# A Nanobody Against a Cupin Protein, Variant by Variant

Our target was a cupin domain-containing protein, annotated as (S)-ureidoglycine aminohydrolase, from the mould Aspergillus niger. Enzymes of that name act in purine breakdown. The sequence may be one domain of the full protein.

Target sequence: MTFQHYPQAQSKFEIPLRLGNNVYLGDVLSNHETNPGNPFSAGFFKQTKGEPLKDFVYKSDEMKIILEGEVIVTDAEGNKVTGKPGDVFFFPKGKPFTFDTPDYVLAFLVIQRPPLDALKK

The binder was a nanobody, a single antibody domain that holds its target mainly through three loops, CDR1 to CDR3. It is numbered sequentially along the chain.

Starting design: EVQLVESGGGLVQPGGSLRLSCAASGRTDDLFAVGWFRQAPGQEREFVALILWDYPLTDYSDSAKGRFTISRDNAKNTVYLQMNSLKPEDTGVYFCAALSYHRADYHYWGQGTQVTVSS

The site was built from the target's C-terminal tail, R113 to K121, with its short helix at A118 to K120, together with the stretches around L17 to L19, F56 to S60, and H32 to P39. It was greasy in places, rich in lysine and arginine, and had one acidic residue, D117.

In the starting design, the binder's F32, A33 and L50 lay against the target's L119. D59 formed a salt bridge with K120, Y55 sat over F56 and K59, and Y106 reached the backbone of L119. All structures and binding outcomes here came from a structure prediction model, not from experiment.

## 1. D54I

The first variant carried D54I, in CDR2. Its predicted effect was negative, so the starting design remained the working design. D54 had rested against the target's K59. The model could not place the isoleucine reliably, so there was no new contact to read. The likely reason is charge: an aspartate suits a neighbouring lysine, and isoleucine has no charge to offer.

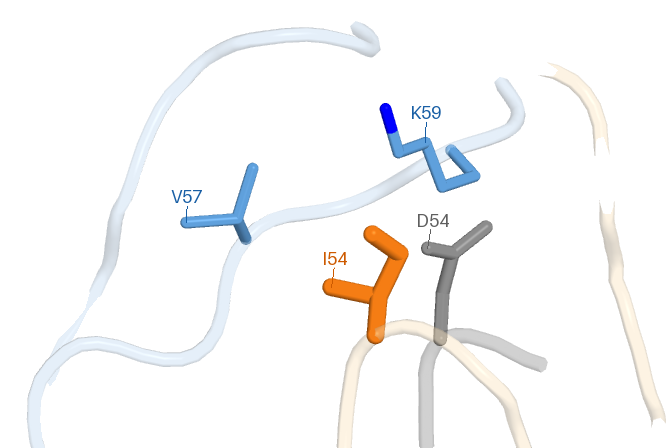
Close-up of D54I, with the old side chain in gray, the new one in orange and the target's V57 and K59 in blue. Dashes in these pictures mark polar contacts in a single prediction; the text counts only contacts that most of the models share.

## 2. Y55H, S100D

Here two mutations arrived together: Y55H in CDR2 and S100D in CDR3. The variant was superior by the score and became the working design. Y55 had lain on the target's F56 and K59, its side chain hydrogen-bonded to the backbone of K59. H55 lay on L53 and F56 instead, and bonded to the backbone of K54. Position 100 had no steady target contact before or after. The whole pose moved: the backbone of D29 gained a hydrogen bond to K59, while F32 left R113 and P114 for L116. Histidine, smaller than tyrosine but still aromatic and polar, may have suited this spot, though the pair was never separated.

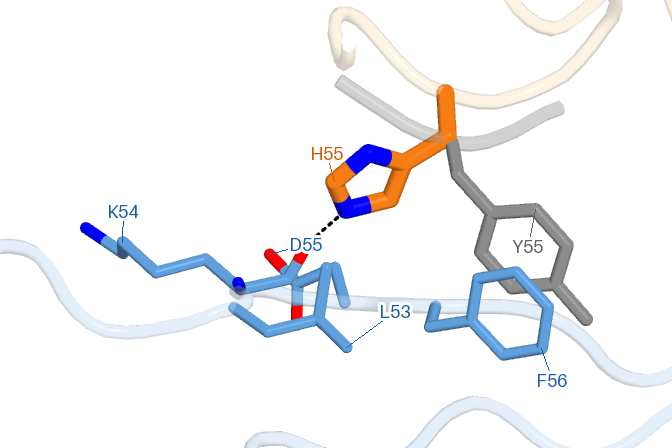
Close-up of Y55H, with the old binder laid onto the new pose and the target's L53, K54, D55 and F56 drawn.

## 3. A104S

This variant changed one CDR3 residue, A104S. It was predicted to bind more weakly, and the working design stood. A104 had nestled against the target's H32. S104 made only faint contact with H32, P114 and A118, and formed no hydrogen bond. A polar hydroxyl that finds no partner can cost more than it returns, which may be what happened here.

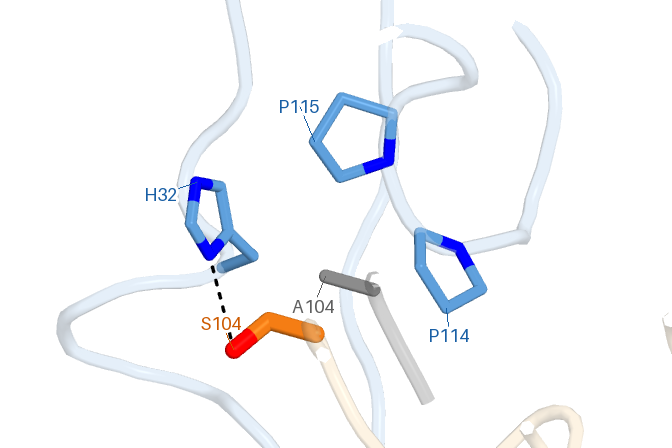
Close-up of A104S, with the target's H32, P114 and P115 drawn.

## 4. L31I

L31I, in CDR1, exchanged one greasy side chain for another of the same size but different shape. By the score, the variant was inferior, and it was not carried forward. Position 31 grazed the target's K59 in both versions, so its own contacts explain nothing. The differences lay elsewhere, as the pose shifted. F32 regained R113, but L50 lost K120, L57 lost L53, and H55 lost its bond to the backbone of K54. Those losses may account for the result.

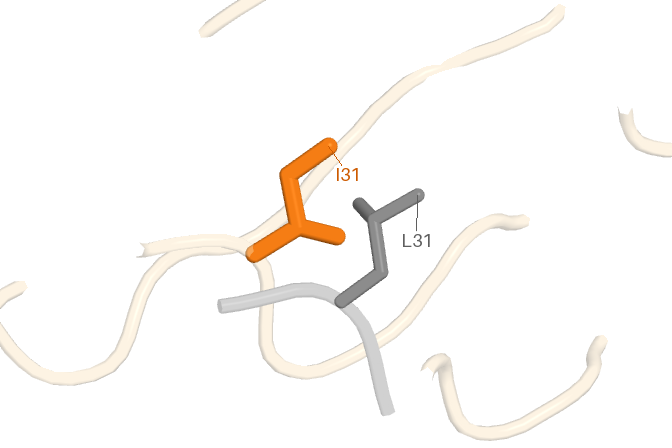
Close-up of L31I, where no target residue is close enough to be drawn.

## 5. D30S

Next came D30S, also in CDR1. This mutation was predicted to impair binding, leaving the working design unchanged. D30 had only brushed the target's K59, and S30 touched nothing steadily. Around it, D29 lost its backbone hydrogen bond to K59, and H55 lost both L53 and the backbone of K54, while F32 picked up R113. Removing a negative charge near a lysine is a plausible cause.

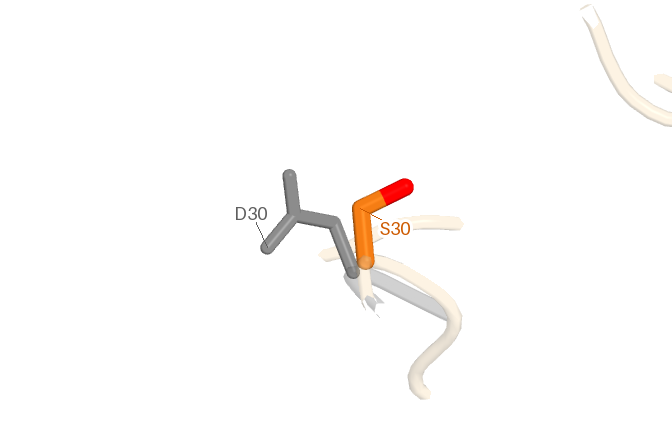
Close-up of D30S, with the old binder laid onto the new pose and no target residue close enough to be drawn.

## 6. A33S, A104S

The A104S mutation returned, this time accompanied by A33S in CDR1. The predicted effect was again negative, and neither change was kept. A33 had lightly touched the target's L119, and A104 had sat against H32. The model gave no dependable placement for either serine, so the contacts cannot explain the result. Since A104S had already scored worse alone, this variant says little about A33S.

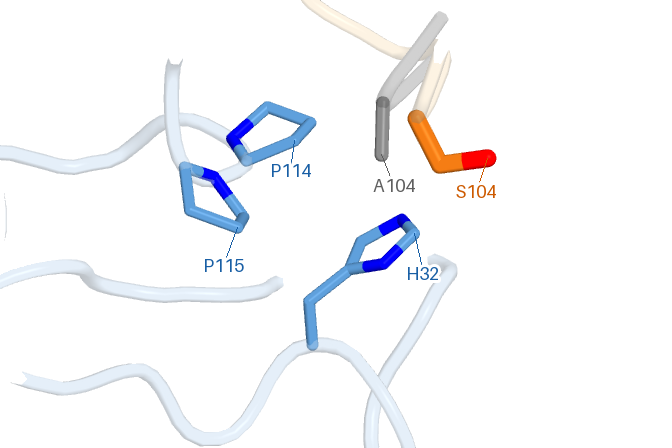
Close-up of A104S, with the variant laid onto the earlier design's pose and the target's H32, P114 and P115 drawn.

## 7. D54S, D105N

Two aspartates lost their charge in this variant: D54S in CDR2 and D105N in CDR3. It was predicted to bind far more weakly, and the working design held. D54 had formed a salt bridge with the target's K59, while D105 had only skimmed A118. Neither replacement could be placed with confidence. Losing the negative charge opposite K59 is the likelier cause, in line with D54I, but D105N may have contributed.

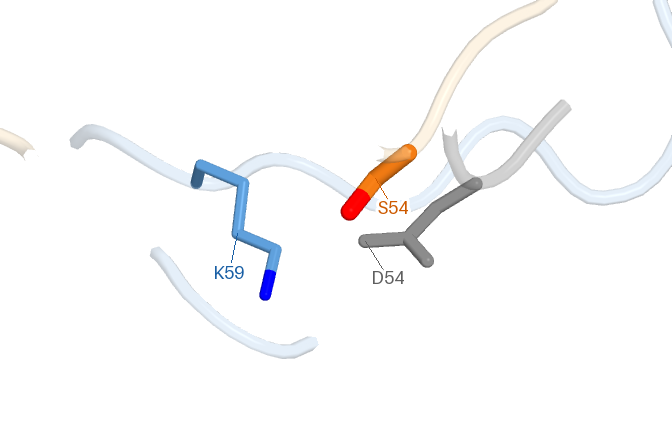
Close-up of D54S, with the target's K59 drawn.

## 8. L52F, L57F

This variant enlarged two CDR2 leucines, L52F and L57F. By the score it was far inferior, so both leucines stayed. L52 had lightly met the target's F56, and L57 had lain against L19 and L53. The phenylalanines had no trustworthy predicted position. Phenylalanine is as greasy as leucine but bulkier, so size is the natural suspect. Which of the two did the harm is unknown.

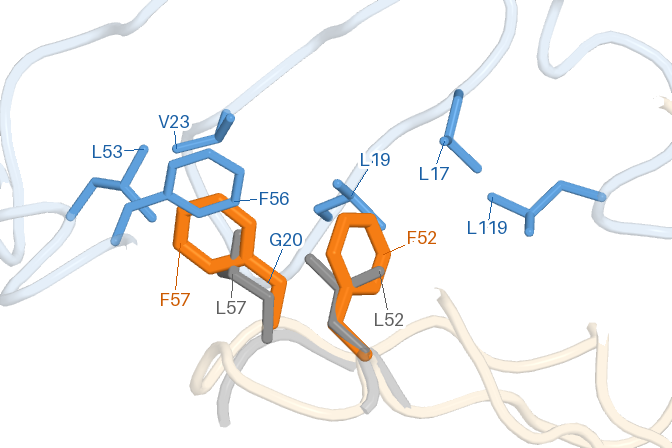
Close-up of L57F and L52F, with the variant laid onto the earlier design's pose and the target's L17, L19, G20, V23, L53, F56 and L119 drawn.

## 9. A104S, Y106K

A104S appeared once more, now paired with Y106K, also in CDR3. This variant was predicted to bind far more tightly, and it became the working design. S104 now hydrogen-bonded to the target's H32 and rested on P114. K106 had no steady contact, although Y106 had touched L119 and bonded to its backbone. The pose shifted, and F32 gained R113, P114 and P115 while giving up L119. F37 lost K121, and D29 lost its bond to K59. A104S alone had scored worse on this same background, so the gain needed Y106K, either by itself or in combination. Perhaps the new pose gave the serine hydroxyl the partner it had lacked.

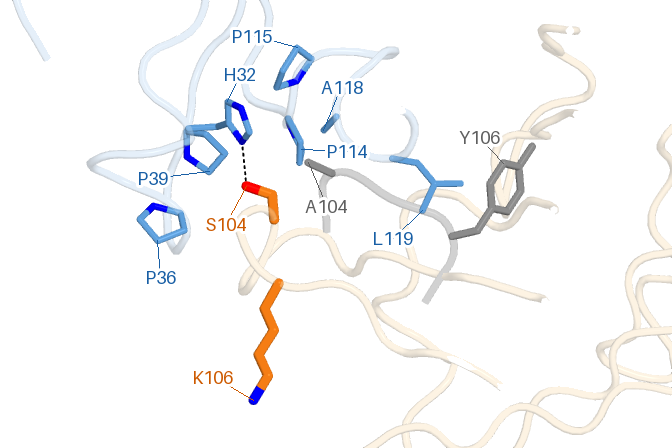
Close-up of A104S and Y106K, with the target's H32, P36, P39, P114, P115, A118 and L119 drawn.

## 10. F32Y, S104T

Each mutation here was small: F32Y in CDR1 and S104T in CDR3. Together they were predicted to impair binding severely, and the working design was retained. Y32 kept F32's contacts with the target's R113, P114, P115 and L116, and added side-chain hydrogen bonds to the backbone of the last three. T104 matched S104's contacts with H32 and P114. The one listed loss was T58's side-chain bond to the backbone of R18. These contacts do not convincingly explain so large a drop.

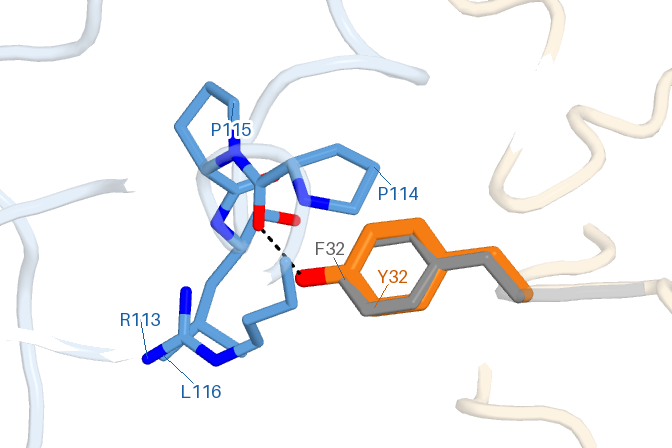
Close-up of F32Y, with the target's R113, P114, P115 and L116 drawn.

## 11. H55G, H107F

H55G removed a CDR2 side chain, and H107F replaced a polar aromatic ring in CDR3 with a greasy one. The predicted effect was strongly negative, and neither was adopted. H55 had covered the target's F56, while G55 made no steady contact. H107 had touched L119 and hydrogen-bonded to its backbone; F107 kept the touch but not the bond. A33 also lost L119, and S104 lost its bond to H32. Missing aromatic cover and a missing polar contact could each have hurt.

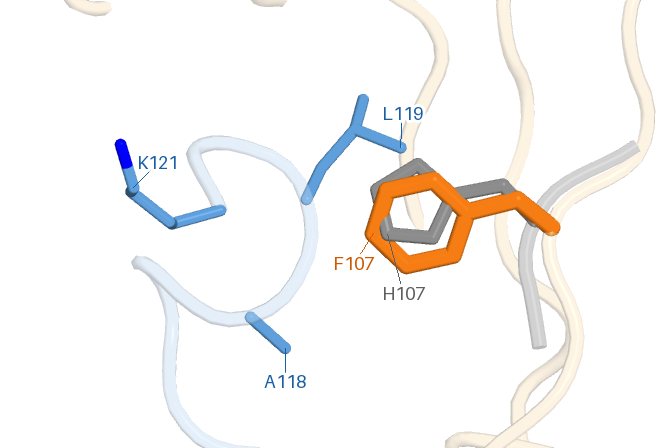
Close-up of H107F, with the target's A118, L119 and K121 drawn.

## 12. T58I, H102D

The next pair was T58I in CDR2 and H102D in CDR3. This variant was inferior by the score, and the working design carried on. T58 had bonded to the backbone of the target's R18 through both its own backbone and its side chain; I58 merely grazed R18. H102 lost its side-chain bond to the backbone of G37, and L52 lost L116. S104 gained bonds to H32 and the backbone of P36, and D59 moved away from the like-charged D117. The lost polar contacts apparently outweighed those gains.

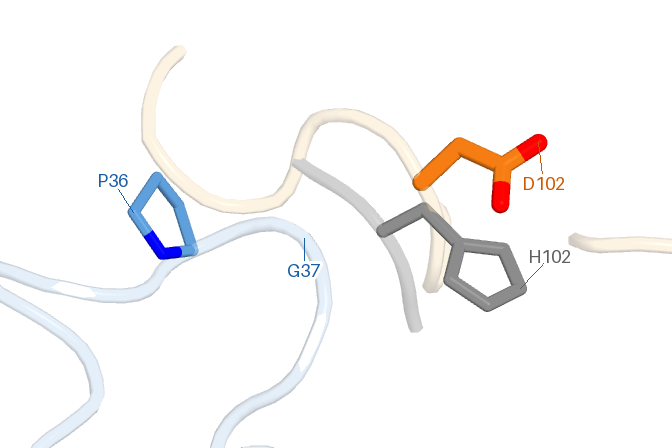
Close-up of H102D, with the target's P36 and G37 drawn.

## 13. T58R, S104G

T58R placed a positive charge in CDR2, and S104G stripped a CDR3 side chain. The variant was predicted to bind more weakly and was set aside. R58 kept only slight contact with the target's R18, where like charges would repel. G104 made a backbone hydrogen bond to H32 but lost the serine's side-chain bond and its contact with P114. H55 gained K59, and D59 moved off D117. Either mutation could be responsible.

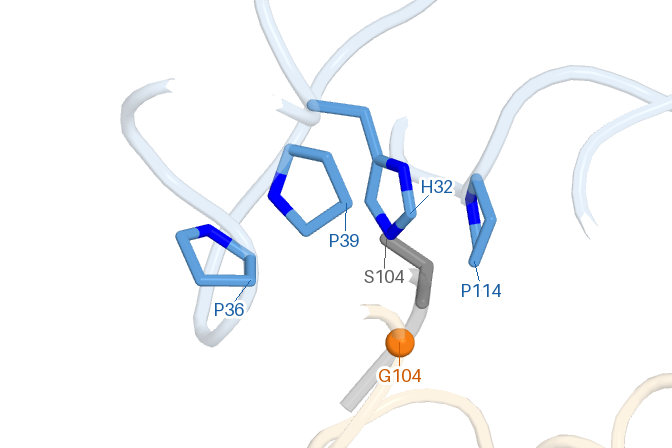
Close-up of S104G, with the target's H32, P36, P39 and P114 drawn.

## 14. T58L

T58L tested position 58 alone. The predicted effect was close to neutral, and the working design kept its threonine. L58 retained the backbone-to-backbone hydrogen bond with the target's R18 but lost the side-chain one, since leucine cannot form it. That side-chain bond therefore seems to matter little by itself.

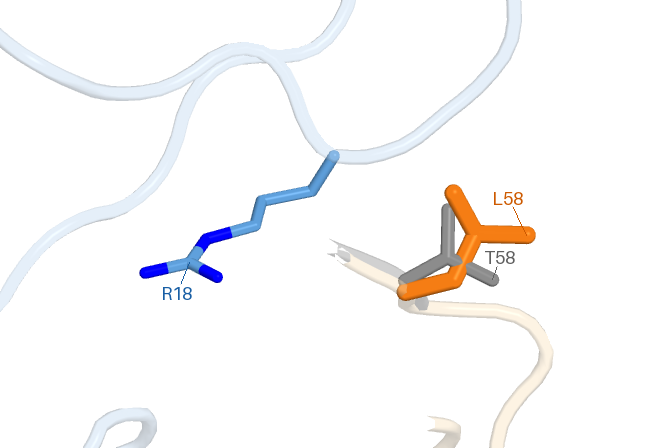
Close-up of T58L, with the target's R18 drawn.

## 15. A33S

A33S came back on its own. It was predicted to improve binding and joined the working design. A33 had rested on the target's L119, whereas S33 touched it only lightly. The contacts do not explain the gain, because on paper the serine did less.

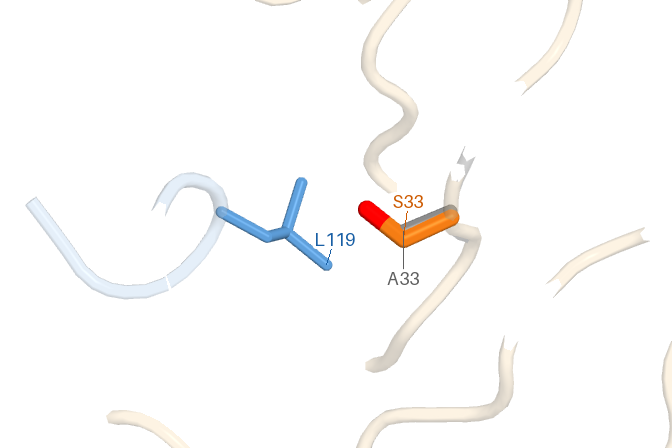
Close-up of A33S, with the target's L119 drawn.

## 16. L50K, T58S

L50K and T58S both fell in CDR2. This variant was far inferior by the score, so the working design was left alone. L50 had covered the target's L119 and K120. K50 kept L119 and bonded to the backbone of L116, but lost K120. S58 lost every steady contact with R18. A lysine beside K120 brings like charges together, a reasonable suspect, though T58S may have added to the damage.

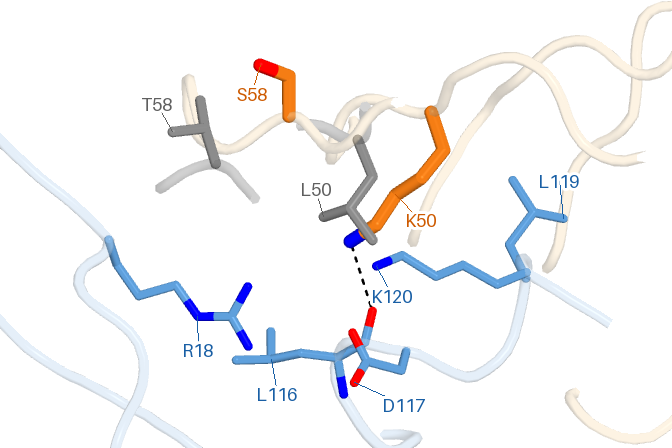
Close-up of L50K and T58S, with the target's R18, L116, D117, L119 and K120 drawn.

## 17. H55W, S104N

The closing variant combined H55W in CDR2 with S104N in CDR3. It was predicted to bind far more weakly and was not carried forward. Both new residues gained contacts: W55 spread over the target's L19, L53 and F56, and N104 reached H32, P39, P114 and the backbone of G37. D54 also regained its salt bridge with K59. Elsewhere, L52 lost L116, P56 lost L19, and T58 lost its backbone bond with R18. Larger side chains may have displaced their neighbours.

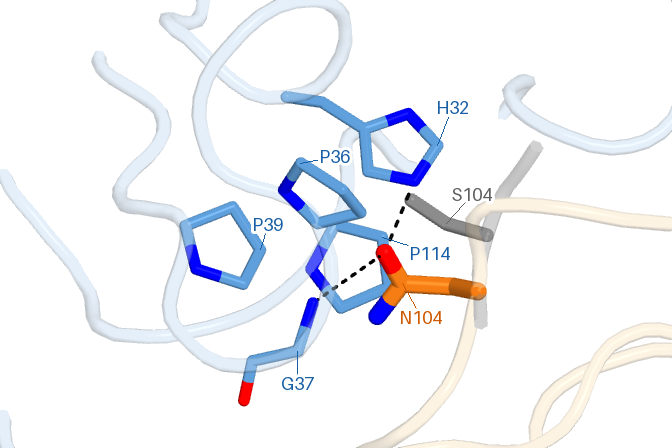
Close-up of S104N, with the target's H32, P36, G37, P39 and P114 drawn.

## The final design

The overall best was the variant from A33S, which also carried Y55H, S100D, A104S and Y106K. It was predicted to bind far more tightly than the starting design.

Final design: EVQLVESGGGLVQPGGSLRLSCAASGRTDDLFSVGWFRQAPGQEREFVALILWDHPLTDYSDSAKGRFTISRDNAKNTVYLQMNSLKPEDTGVYFCAALDYHRSDKHYWGQGTQVTVSS

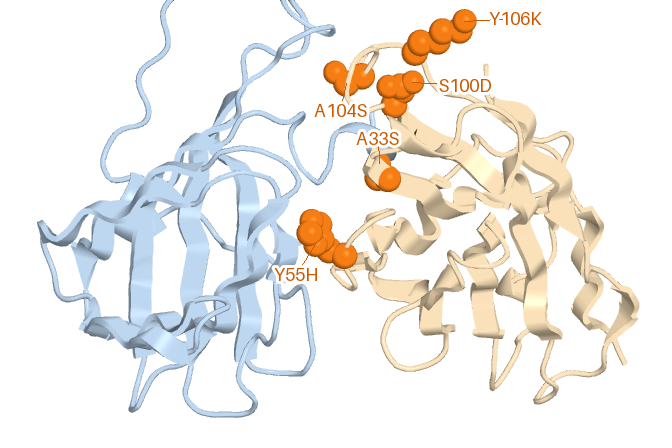
The whole final complex, with the target in pale blue, the binder in pale orange and the side chains that differ from the start as orange spheres.

## What this target wants from a binder

The predictions favored greasy side chains of the right size against the target's tail. F32 covered R113 to L116, and L50 covered L119 and K120. L52 and L57 reached L116 and the patch around L19 and F56. Enlarging those two leucines together scored badly, as did placing a lysine at 50 alongside T58S.

They also favored negative charge facing the target's basic residues. D54 belonged near K59, and both variants that removed its charge scored worse. D30 appeared to help nearby. D59 paired with R18 and K120, but also sat close to D117, an unresolved tension.

Position 55 seemed to want a mid-sized, polar aromatic side chain. Histidine came in with a gain, while glycine and tryptophan came with large losses, always beside another mutation. At 104, serine paid off only once Y106K was present; threonine, glycine and asparagine all appeared in weaker variants, again never alone. H102 and H107 supplied side-chain bonds to the backbones of G37 and L119, and are probably worth keeping. Position 58 tolerated leucine, provided the backbone bond to R18 survived.

The general cautions are to avoid extra bulk in CDR2, positive charge near R18 or K120, and polar groups left without partners. Two lessons concern method. Mutations should be retested when the background changes, as A104S and A33S showed. And a longer list of contacts should not be mistaken for a better predicted binder.